Student: The target is a cupin domain-containing protein of the (S)-ureidoglycine aminohydrolase type, from Actinomycetes.

Target sequence: MTDHLLAPNAVLQGADVALADNPLAPEDVVAGSPRSGIVSLAAVGDTEVGVWELGVGVVQDTEVDEAFVVLSGEATVDFADGTPSLELRAGSIGRLAAGARTTWTVRETLRKVYVA

Starting antibody Fv, numbered sequentially along each chain: VH: QVQLQESGPGLVKPSETLSLTCTVSGGSDSNIIPIWGWIRQPPGKGLEWIGSIINSDLTLYNPSLKSRVTISVDTSKNQFSLKMNSMTAADTAVYYCARVEVSKDWSRPDRGKNRKFYWGQGTLVTVSS VL: QSALTQPPSVSGAPGQRVAISCTGSSADTDGWGWVHWYQQLPRTAPKLLIYGADTRPSGVPDRFSGSQSGTSASLVITGLQPEDEADYFCQSVDKDLDMQVFGTGTKVTVL

The predicted pose of the binder on its target:
């Protein structure tokens, strides 16, 4: 797969993947000065596998349908609709519904592998 | 409708520790992320941010003050506190607590316009040698 | 340290337009967050006028407006009123130091 960072029958170390800058809209940043990065690694069937990172701070977002595994970091995800918050740490496996309105409080830069 | 009140000593001796408390009262929306802050203003001068606590668990400090400042929140008492060690005459200032309430449901107002800002009246702290 | 520079004073007659600039101390255009503006009347706490560069909270007259481009921001007061005589401060986040910084302050005098 010359068009993807993760070729078939290959492996990357998620902690070491270089990320492209993922600019945050200023109105979405609630607190701090978090920076975000993202990279697409591969298409697997109809899904994208990638790595995403968000720095310390508070950010609001509208989610897509995704599953994810947290590689490192610490954060709380609050939901506008009263859904119980998620507490994320290394090894957390989570799911976000398309259209969910979230507030991410990142206490330690959070890096995750996502499938969307 | 939210009201903030600072309390603490008005006079502190050099090298001692300042301890201030801010109490919140009045009704607020229930679906919010609270952001607390301490800001100070020396007489006749500008404003200086000391530190903030966001969502009761993320703490950020002004790097120039970090080594001698501790801020904390006690949600059961609706209290936000400041301790600042090793006070000097340069620390004489009006100390303000501030609060920002960020709505978790930002689809109702325009995105980025889902915030309410509150300041206390301030309390003068004089460091006298 | 990081600085947000404002003119020390501006003045205008009632009904006139005044503008207050707020400029980051470095050339790093990506180094600053959105600018907020506060009004401070004598012996009172600051009052928010504008947040997120251009958003007016409820209760702030529409004669106050804000804008931001790069490392510079501006507060404009049209239809200047005697009660607008106050100190005005901008505030932003220094993204490299992860700290909030207040501007040097501008005294507005109504002639």
């Amino acid at each position: 797969m010359t068009d993807h960072l993760l070729a078939p029958n290959a492996v990357l170390q998620g902690a070491d993947v270089a990320l492209a800058d993922n600019p945050l809209a200023p109105e979405d940043v609630v607190a701090g000065s978090p920076r975000s990065g993202i990279v697409s690694l591969a298409a697997v069937g109809d899904t994208e596998v990638g790595v995403w990172e968000l720095g310390v701070g508070v950010v609001q977002d509208t989610e897509v349908d995704e599953a994810f595994v947290v590689l490192s970091g610490e954060a709380t995800v609050d939901f506008a609709d009263g859904t119980p918050s998620l507490e994320l740490r290394a090894g957390s496996i989570g799911r976000l519904a398309a259209g969910a309105r979230t507030t991410w409080t990142v206490r330690e830069t959070l890096r995750k592998v996502y499938v969307a | 409708q939210v009201q903030l009140q600072e309390s603490g000593p008005g006079l502190v001796k050099p090298s001692e520790t300042l301890s201030l408390t801010c109490t919140v009262s009045g009704g607020s929306d229930s679906n919010i992320i609270p952001i607390w802050g301490w800001i100070r203003q020396p007489p006749g001068k500008g404003l200086e941010w000391i530190g903030s606590i966001i969502n009761s668990d993320l703490t950020l400090y002004n790097p120039s003050l970090k080594s001698r400042v501790t801020i904390s929140v006690d949600t059961s008492k609706n209290q936000f506190s400041l301790k600042m060690n090793s006070m000097t005459a340069a620390d004489t200032a009006v100390y303000y607590c501030a609060r920002v309430e960020v709505s978790k449901d930002w689809s109702r107002p325009d995105r980025g316009k889902n915030r309410k800002f509150y300041w206390g009246q301030g309390t003068l702290v004089t460091v006298s040698s | 340290q990081s600085a947000l520079t404002q003119p020390p004073s501006v003045s205008g007659a009632p009904g006139q337009r005044v503008a207050i600039s707020c400029t980051g101390s470095s050339a790093d255009t990506d180094g600053w967050g959105w600018v907020h503006w506060y009004q401070q009347l004598p012996r009172t706490a600051p009052k928010l006028l504008i947040y997120g560069a251009d958003t007016r909270p409820s209760g702030v007259p529409d004669r106050f407006s804000g804008s931001q481009s790069g490392t510079s921001a501006s507060l404009v007061i049209t239809g200047l009123q005697p009660e607008d005589e106050a100190d005005y401060f901008c505030q932003s986040v220094d993204k490299d130091l992860d700290m909030q910084v207040f501007g040097t302050g501008t005294k507005v005098t109504v002639l």

Tutor: Every structure and effect on binding here is computed, not measured.

Student: Can you tell me whether heavy-chain N31M+L58N improves affinity?

Tutor: No, predicted affinity drops sharply. In the parent, Asn31 hydrogen-bonds to the backbone of target Ala80, and Leu58 rests against target Val56, Gly57, Thr105 and Arg107. Methionine cannot make that bond, and asparagine offers less nonpolar surface. Either could matter, but the mutant has no reliable placement to inspect.

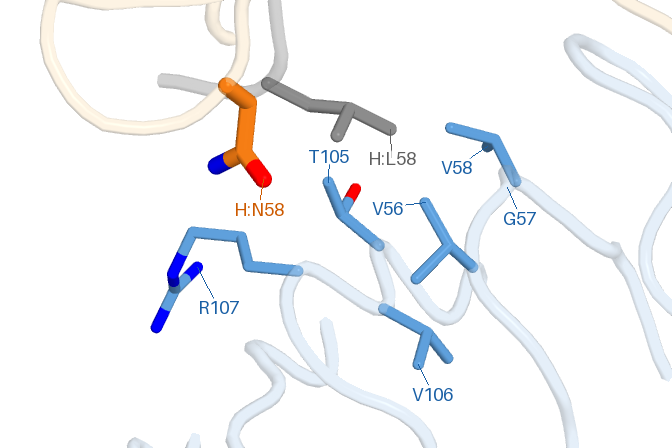
Heavy-chain L58N overlaid on the parent's pose near target Val56, Thr105 and Arg107, with the old side chain gray, the new orange and the target blue. Here and below, any dashes link polar atoms that lie close in one sampled model; the discussion ignores those that don't recur across predictions.

Student: Is binding lost with heavy-chain I33D+R111Y?

Tutor: Yes, predicted binding declines steeply. Ile33 lies against target Asp78 and Thr103, so aspartate there would face another acid. Tyrosine cannot replace Arg111's salt bridge to target Asp28. Both explanations are inferences, since this mutant's pose is also uncertain.

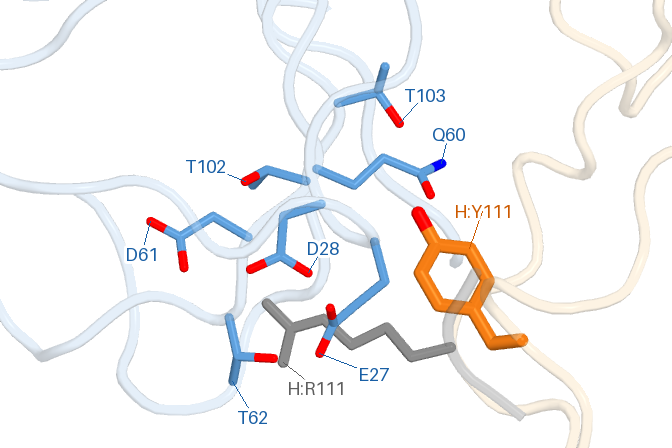
Heavy-chain R111Y overlaid on the parent's pose near target Glu27 and Asp28.

Student: Is heavy-chain I33M + light-chain D96P predicted to bind more strongly?

Tutor: No, it appears to bind more weakly. Met33 leaves Ile33's partners, target Asp78 and Thr103, for target Val30 and Val58. Proline removes Asp96's salt bridge to target Arg35 and may also distort its loop.

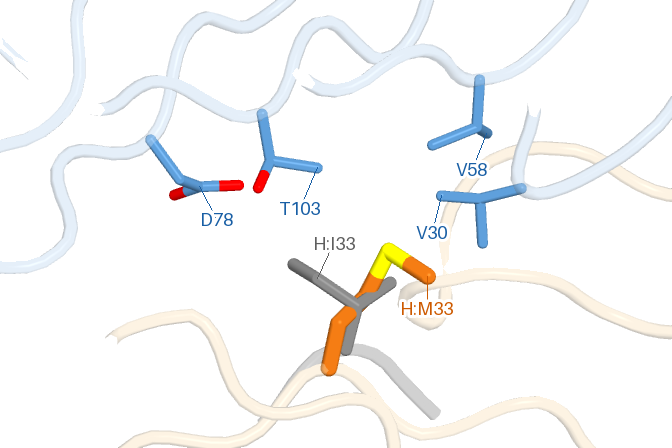
Heavy-chain I33M with target Val30, Val58, Asp78 and Thr103.

Student: Does heavy-chain S103P+N114D improve affinity?

Tutor: Yes, predicted affinity improves, and this becomes the parent. Pro103 keeps serine's backbone hydrogen bond to target Gln60, while Asp114 gives up asparagine's bond to that residue. Elsewhere, heavy-chain Asp57 gains contacts with target Thr76 and Thr105. Proline may steady the third heavy-chain loop, though neither substitution is tested alone.

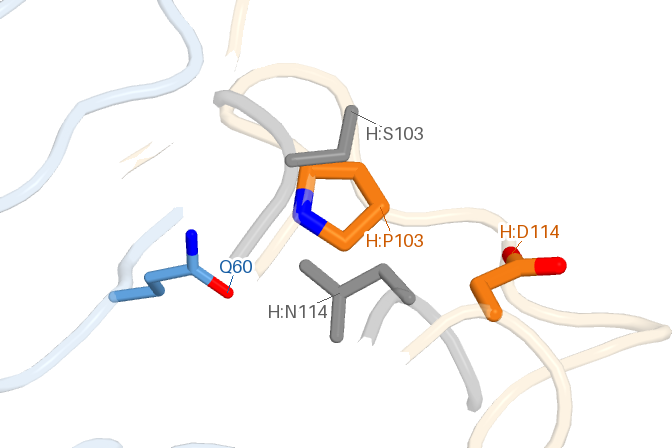
Heavy-chain S103P+N114D beside target Gln60.

Student: Is binding lost with light-chain D30N+D96S+D98W?

Tutor: Yes, predicted binding falls a long way. Asp30 grazes target Arg35 and Asp96 forms a salt bridge with it; neither replacement keeps contact. Trp98 lies against target Gly32, Ser33 and Val56, but forfeits Asp98's hydrogen bonds to Ser33. Added bulk seems a poor trade for these polar interactions.

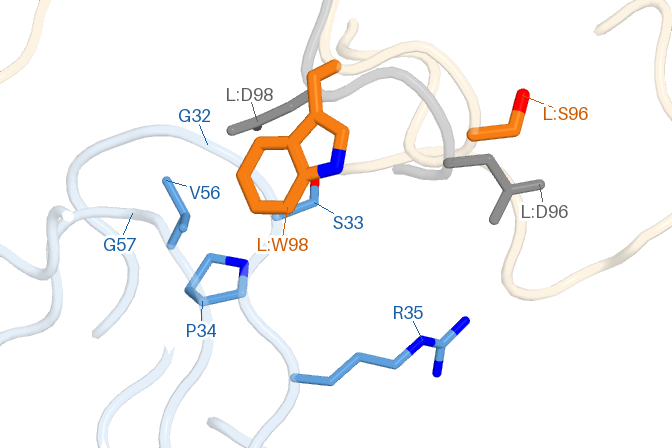
Light-chain D98W+D96S near target Gly32, Ser33, Arg35 and Val56.

Student: Is heavy-chain I54V+D105N + light-chain W34L predicted to bind more strongly?

Tutor: Yes, it appears stronger, and all three carry forward. The smaller Val54 keeps target Val58 but releases Ala31. Asn105 loses the salt bridge to target Arg101, and Leu34 adds target Glu27 to tryptophan's contact with Pro26. Heavy-chain Trp106 gains hydrogen bonds to target Thr102 and Thr103, while heavy-chain Asn31 and Asn55 lose theirs. A better-seated Trp106 may outweigh the losses.

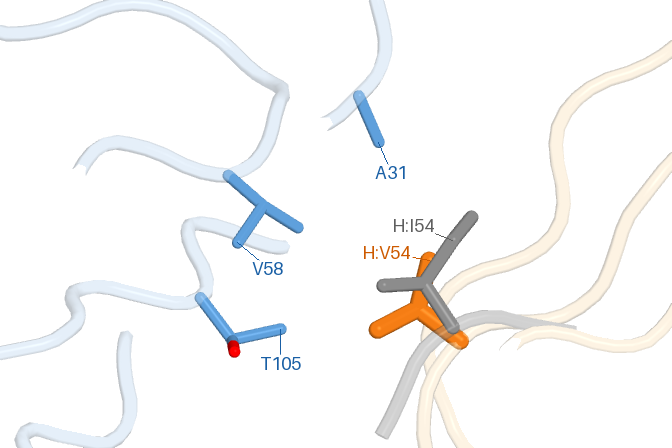
Heavy-chain I54V with target Ala31, Val58 and Thr105.

Student: Can you tell me whether heavy-chain D57E+L60D improves affinity?

Tutor: No, predicted affinity drops greatly. Glu57 preserves aspartate's salt bridge to target Arg107. Asp60 loses leucine's light contact with target Ala31, Gly32 and Val56, and heavy-chain Val54 and Leu58 slip off target Val58 and Thr105, respectively. A charge beside that nonpolar patch may be costly, as may the longer reach at 57.

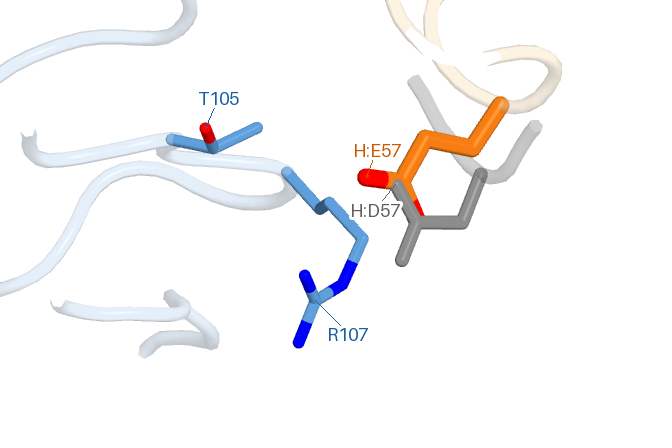
Heavy-chain D57E beside target Thr105 and Arg107.

Student: Is binding lost with heavy-chain I35M+P103K+K104N?

Tutor: Yes, predicted binding declines heavily. Met35 skims target Val30 and Ala31 as isoleucine does, while Lys103 loses proline's slight contact with target Gln60. Asn104 bonds to Gln60 in place of lysine's salt bridge to target Asp78, and heavy-chain Trp106 loses its bonds to target Thr102 and Thr103. Moving the positive charge along by one residue apparently fails to preserve its role.

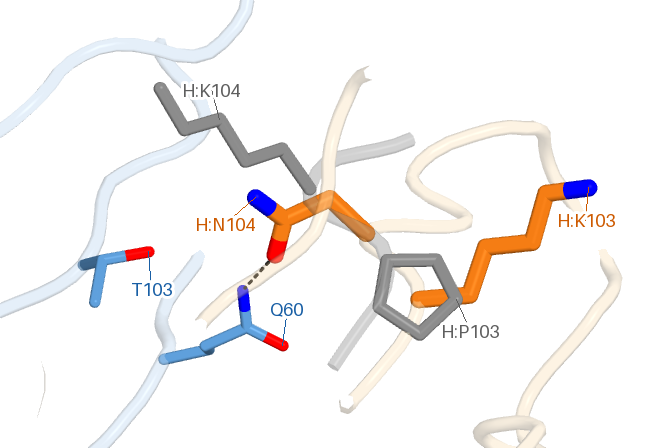
Heavy-chain K104N+P103K near target Gln60 and Thr103, with the parent overlaid on the mutant's pose.

Student: Is the heavy-chain L58F+R115W mutant predicted to bind more strongly?

Tutor: No, it appears weaker. Phe58 spreads onto target Ala31, Val56 and Val58 but leaves Arg107. Trp115 loses arginine's hydrogen bond to target Gln60 and only brushes Val29 and Val30. The salt bridge from heavy-chain Lys104 to target Asp78 also disappears, so the broader packing may come at its neighbors' expense.

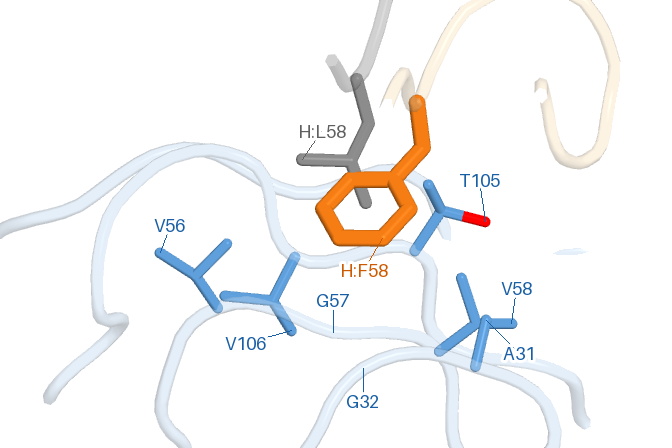
Heavy-chain L58F among target Ala31, Val56, Gly57, Val58 and Thr105.

Student: Does heavy-chain W106Q + light-chain D98Q improve affinity?

Tutor: No, predicted affinity is far lower. Trp106 covers target Gln60, Asp61, Arg101 and Thr102 and hydrogen-bonds to Arg101, Thr102 and Thr103; glutamine merely grazes Arg101. Gln98 still touches target Ser33 but without aspartate's hydrogen bonds. Losing the broad indole ring is a plausible cause, though the two effects cannot be separated.

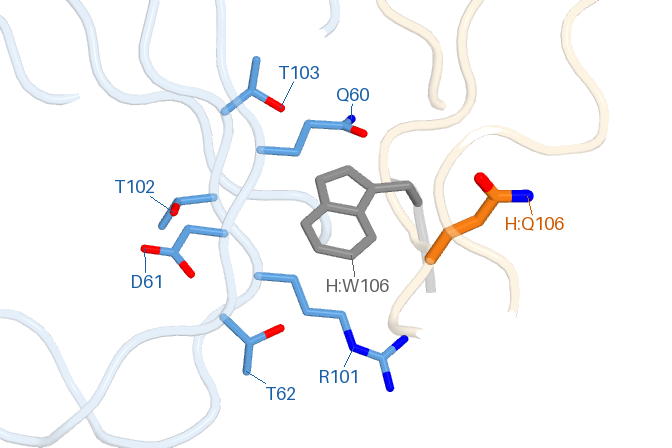
Heavy-chain W106Q near target Gln60, Asp61, Arg101, Thr102 and Thr103.

Student: Is binding lost with heavy-chain L60Y+S107T + light-chain K95R?

Tutor: Yes, predicted binding declines. Tyr60 settles on target Gly32, which leucine only skims, and Thr107 stays marginal to target Arg101, like serine. Arg95 adds hydrogen bonds to target Ser33 and Pro34 but brings its charge near target Arg35. Repulsion could contribute, as could heavy-chain Val54 and Leu58 losing their respective contacts with target Val58 and Thr105.

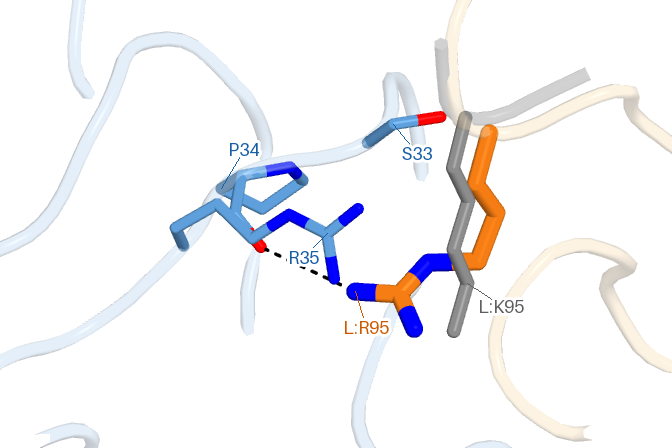
Light-chain K95R beside target Ser33, Pro34 and Arg35.

Student: Is heavy-chain V100M + light-chain V93T predicted to bind more strongly?

Tutor: Yes, it appears to bind more strongly, and becomes the parent. Met100 just reaches target Val30, where valine makes no lasting contact. Thr93 grazes target Gly32 and Ser33 as before, and heavy-chain Leu60 now rests on target Ala31. The fit may be snugger, but such small changes don't clearly explain the gain.

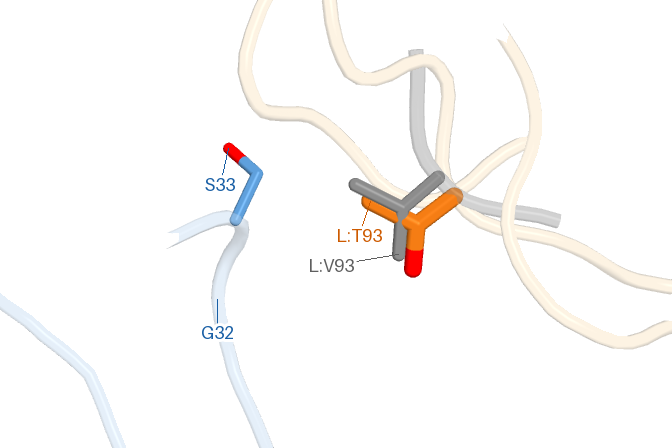
Light-chain V93T near target Gly32 and Ser33.

Student: Can you tell me whether heavy-chain M100G+R111M + light-chain K95R improves affinity?

Tutor: No, predicted affinity drops. Gly100 gives up the touch on target Val30, and Arg95 lies against target Ser33 as lysine does. Met111 abandons target Glu27 and the Asp28 salt bridge for Gln60, while heavy-chain Arg108 loses its bond to target Thr62. The acidic Glu27–Asp28 patch probably prefers a positive partner.

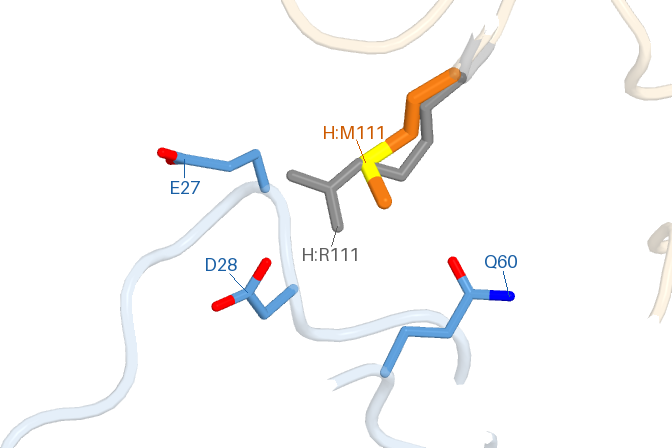
Heavy-chain R111M with target Glu27, Asp28 and Gln60.

Student: Is binding lost with heavy-chain D57V+R111N?

Tutor: Yes, predicted binding declines sharply. Val57 still touches target Arg107 but cannot pair with its charge. Asn111, shorter and neutral, no longer holds target Glu27 or Asp28. Salt bridges thus vanish from separate parts of the interface, with nothing polar in their place.

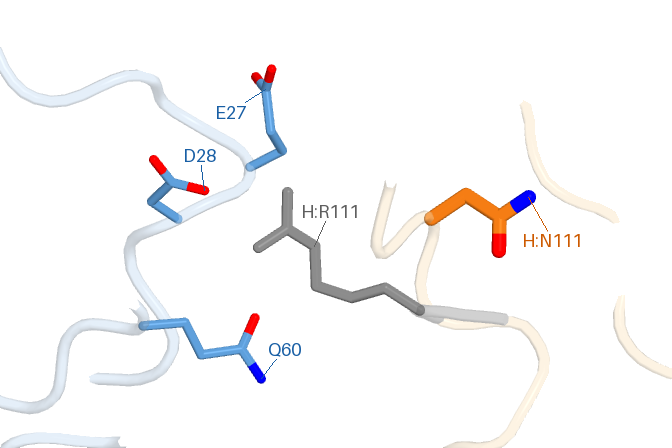
Heavy-chain R111N near target Glu27, Asp28 and Gln60.

Student: Is the heavy-chain I35L+N105D+R108P mutant predicted to bind more strongly?

Tutor: No, it appears weaker. Leu35 loses isoleucine's faint contact with target Val30. Asp105 loosens asparagine's contact with target Ala80 without recovering the earlier Arg101 salt bridge. Pro108 sheds arginine's salt bridge to target Asp28 and hydrogen bond to Thr62, which looks like the largest loss.

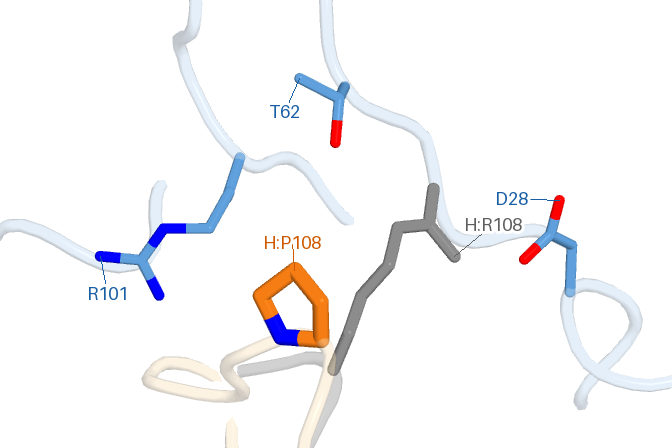
Heavy-chain R108P with target Asp28, Thr62 and Arg101.

Student: Does heavy-chain D57Q+N105Q+R111N improve affinity?

Tutor: No, predicted affinity drops. Gln57 trades the salt bridge for hydrogen bonds to target Thr76 and Arg107, and Gln105 stays on target Ala80. Asn111 touches target Glu27 but loses the Asp28 bridge. The fall is smaller than with D57V+R111N, perhaps because glutamine remains a polar partner for Arg107, although position 105 differs too.

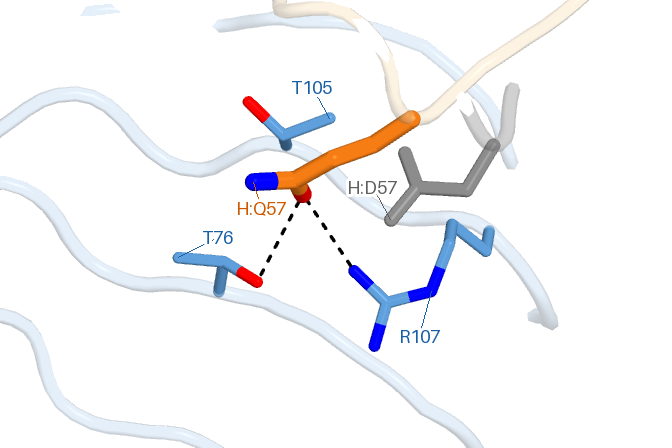
Heavy-chain D57Q with target Thr76, Thr105 and Arg107.

Student: Is binding lost with heavy-chain L58F+K104Y?

Tutor: Yes, predicted binding falls steeply. Phe58 moves from target Thr105 and Arg107 toward Val56 and Val58. Tyr104 hydrogen-bonds to target Asp78 but lacks lysine's charge, and heavy-chain Trp106 loses its packing on target Thr102 and bond to Thr103. The added rings may crowd the interface out of its earlier fit.

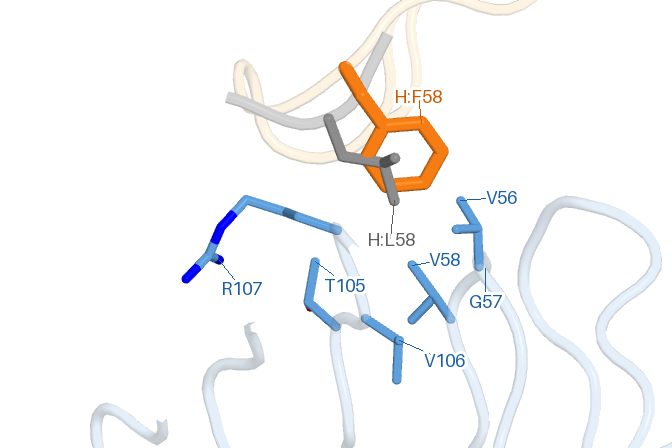
Heavy-chain L58F near target Val56, Gly57, Val58, Thr105 and Arg107.

Student: Which design comes out best overall?

Tutor: The one carrying heavy-chain I54V+V100M+S103P+D105N+N114D and light-chain W34L+V93T. It is predicted to bind far better than the starting antibody, with a confidently modelled interface.

Its sequence: VH: QVQLQESGPGLVKPSETLSLTCTVSGGSDSNIIPIWGWIRQPPGKGLEWIGSIVNSDLTLYNPSLKSRVTISVDTSKNQFSLKMNSMTAADTAVYYCARMEVPKNWSRPDRGKDRKFYWGQGTLVTVSS VL: QSALTQPPSVSGAPGQRVAISCTGSSADTDGWGLVHWYQQLPRTAPKLLIYGADTRPSGVPDRFSGSQSGTSASLVITGLQPEDEADYFCQSTDKDLDMQVFGTGTKVTVL

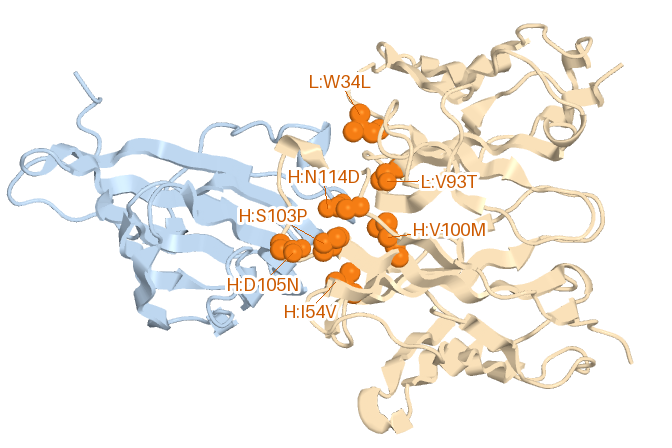
The final complex, with the target pale blue, the binder pale orange and side chains that differ from the start as orange spheres.

Student: What does this target want from a binder?

Tutor: The predictions favor matched charges around a closely fitted surface, though substitutions always come in groups, so individual roles are inferred. On the heavy chain, they favor lysine at 104 for target Asp78, arginines at 108 and 111 for target Asp28, and aspartate at 57 for target Arg107. Tryptophan at 106 spans target Gln60, Asp61 and Arg101 to Thr103, with heavy-chain Arg115 bonding to Gln60.

Medium-sized aliphatic side chains suit the packing sites: heavy-chain Ile33 on target Asp78 and Thr103, Val54 and Leu58 around target Val58 and Thr105, Leu60 on target Ala31, and Val102 on target Val30. The light chain contributes Leu34 against target Pro26 and Glu27, and Lys95 and the hydrogen-bonding Asp98 at target Ser33.

The predictions disfavor acids at heavy-chain 33 or 60, phenylalanine or asparagine at heavy-chain 58, shrinking heavy-chain Trp106, and removing the light-chain aspartates near target Ser33 and Arg35. They also discourage neutralizing the heavy-chain charges at 57, 104, 108 and 111, although a salt bridge can be expendable, as the one from heavy-chain Asp105 appears to be.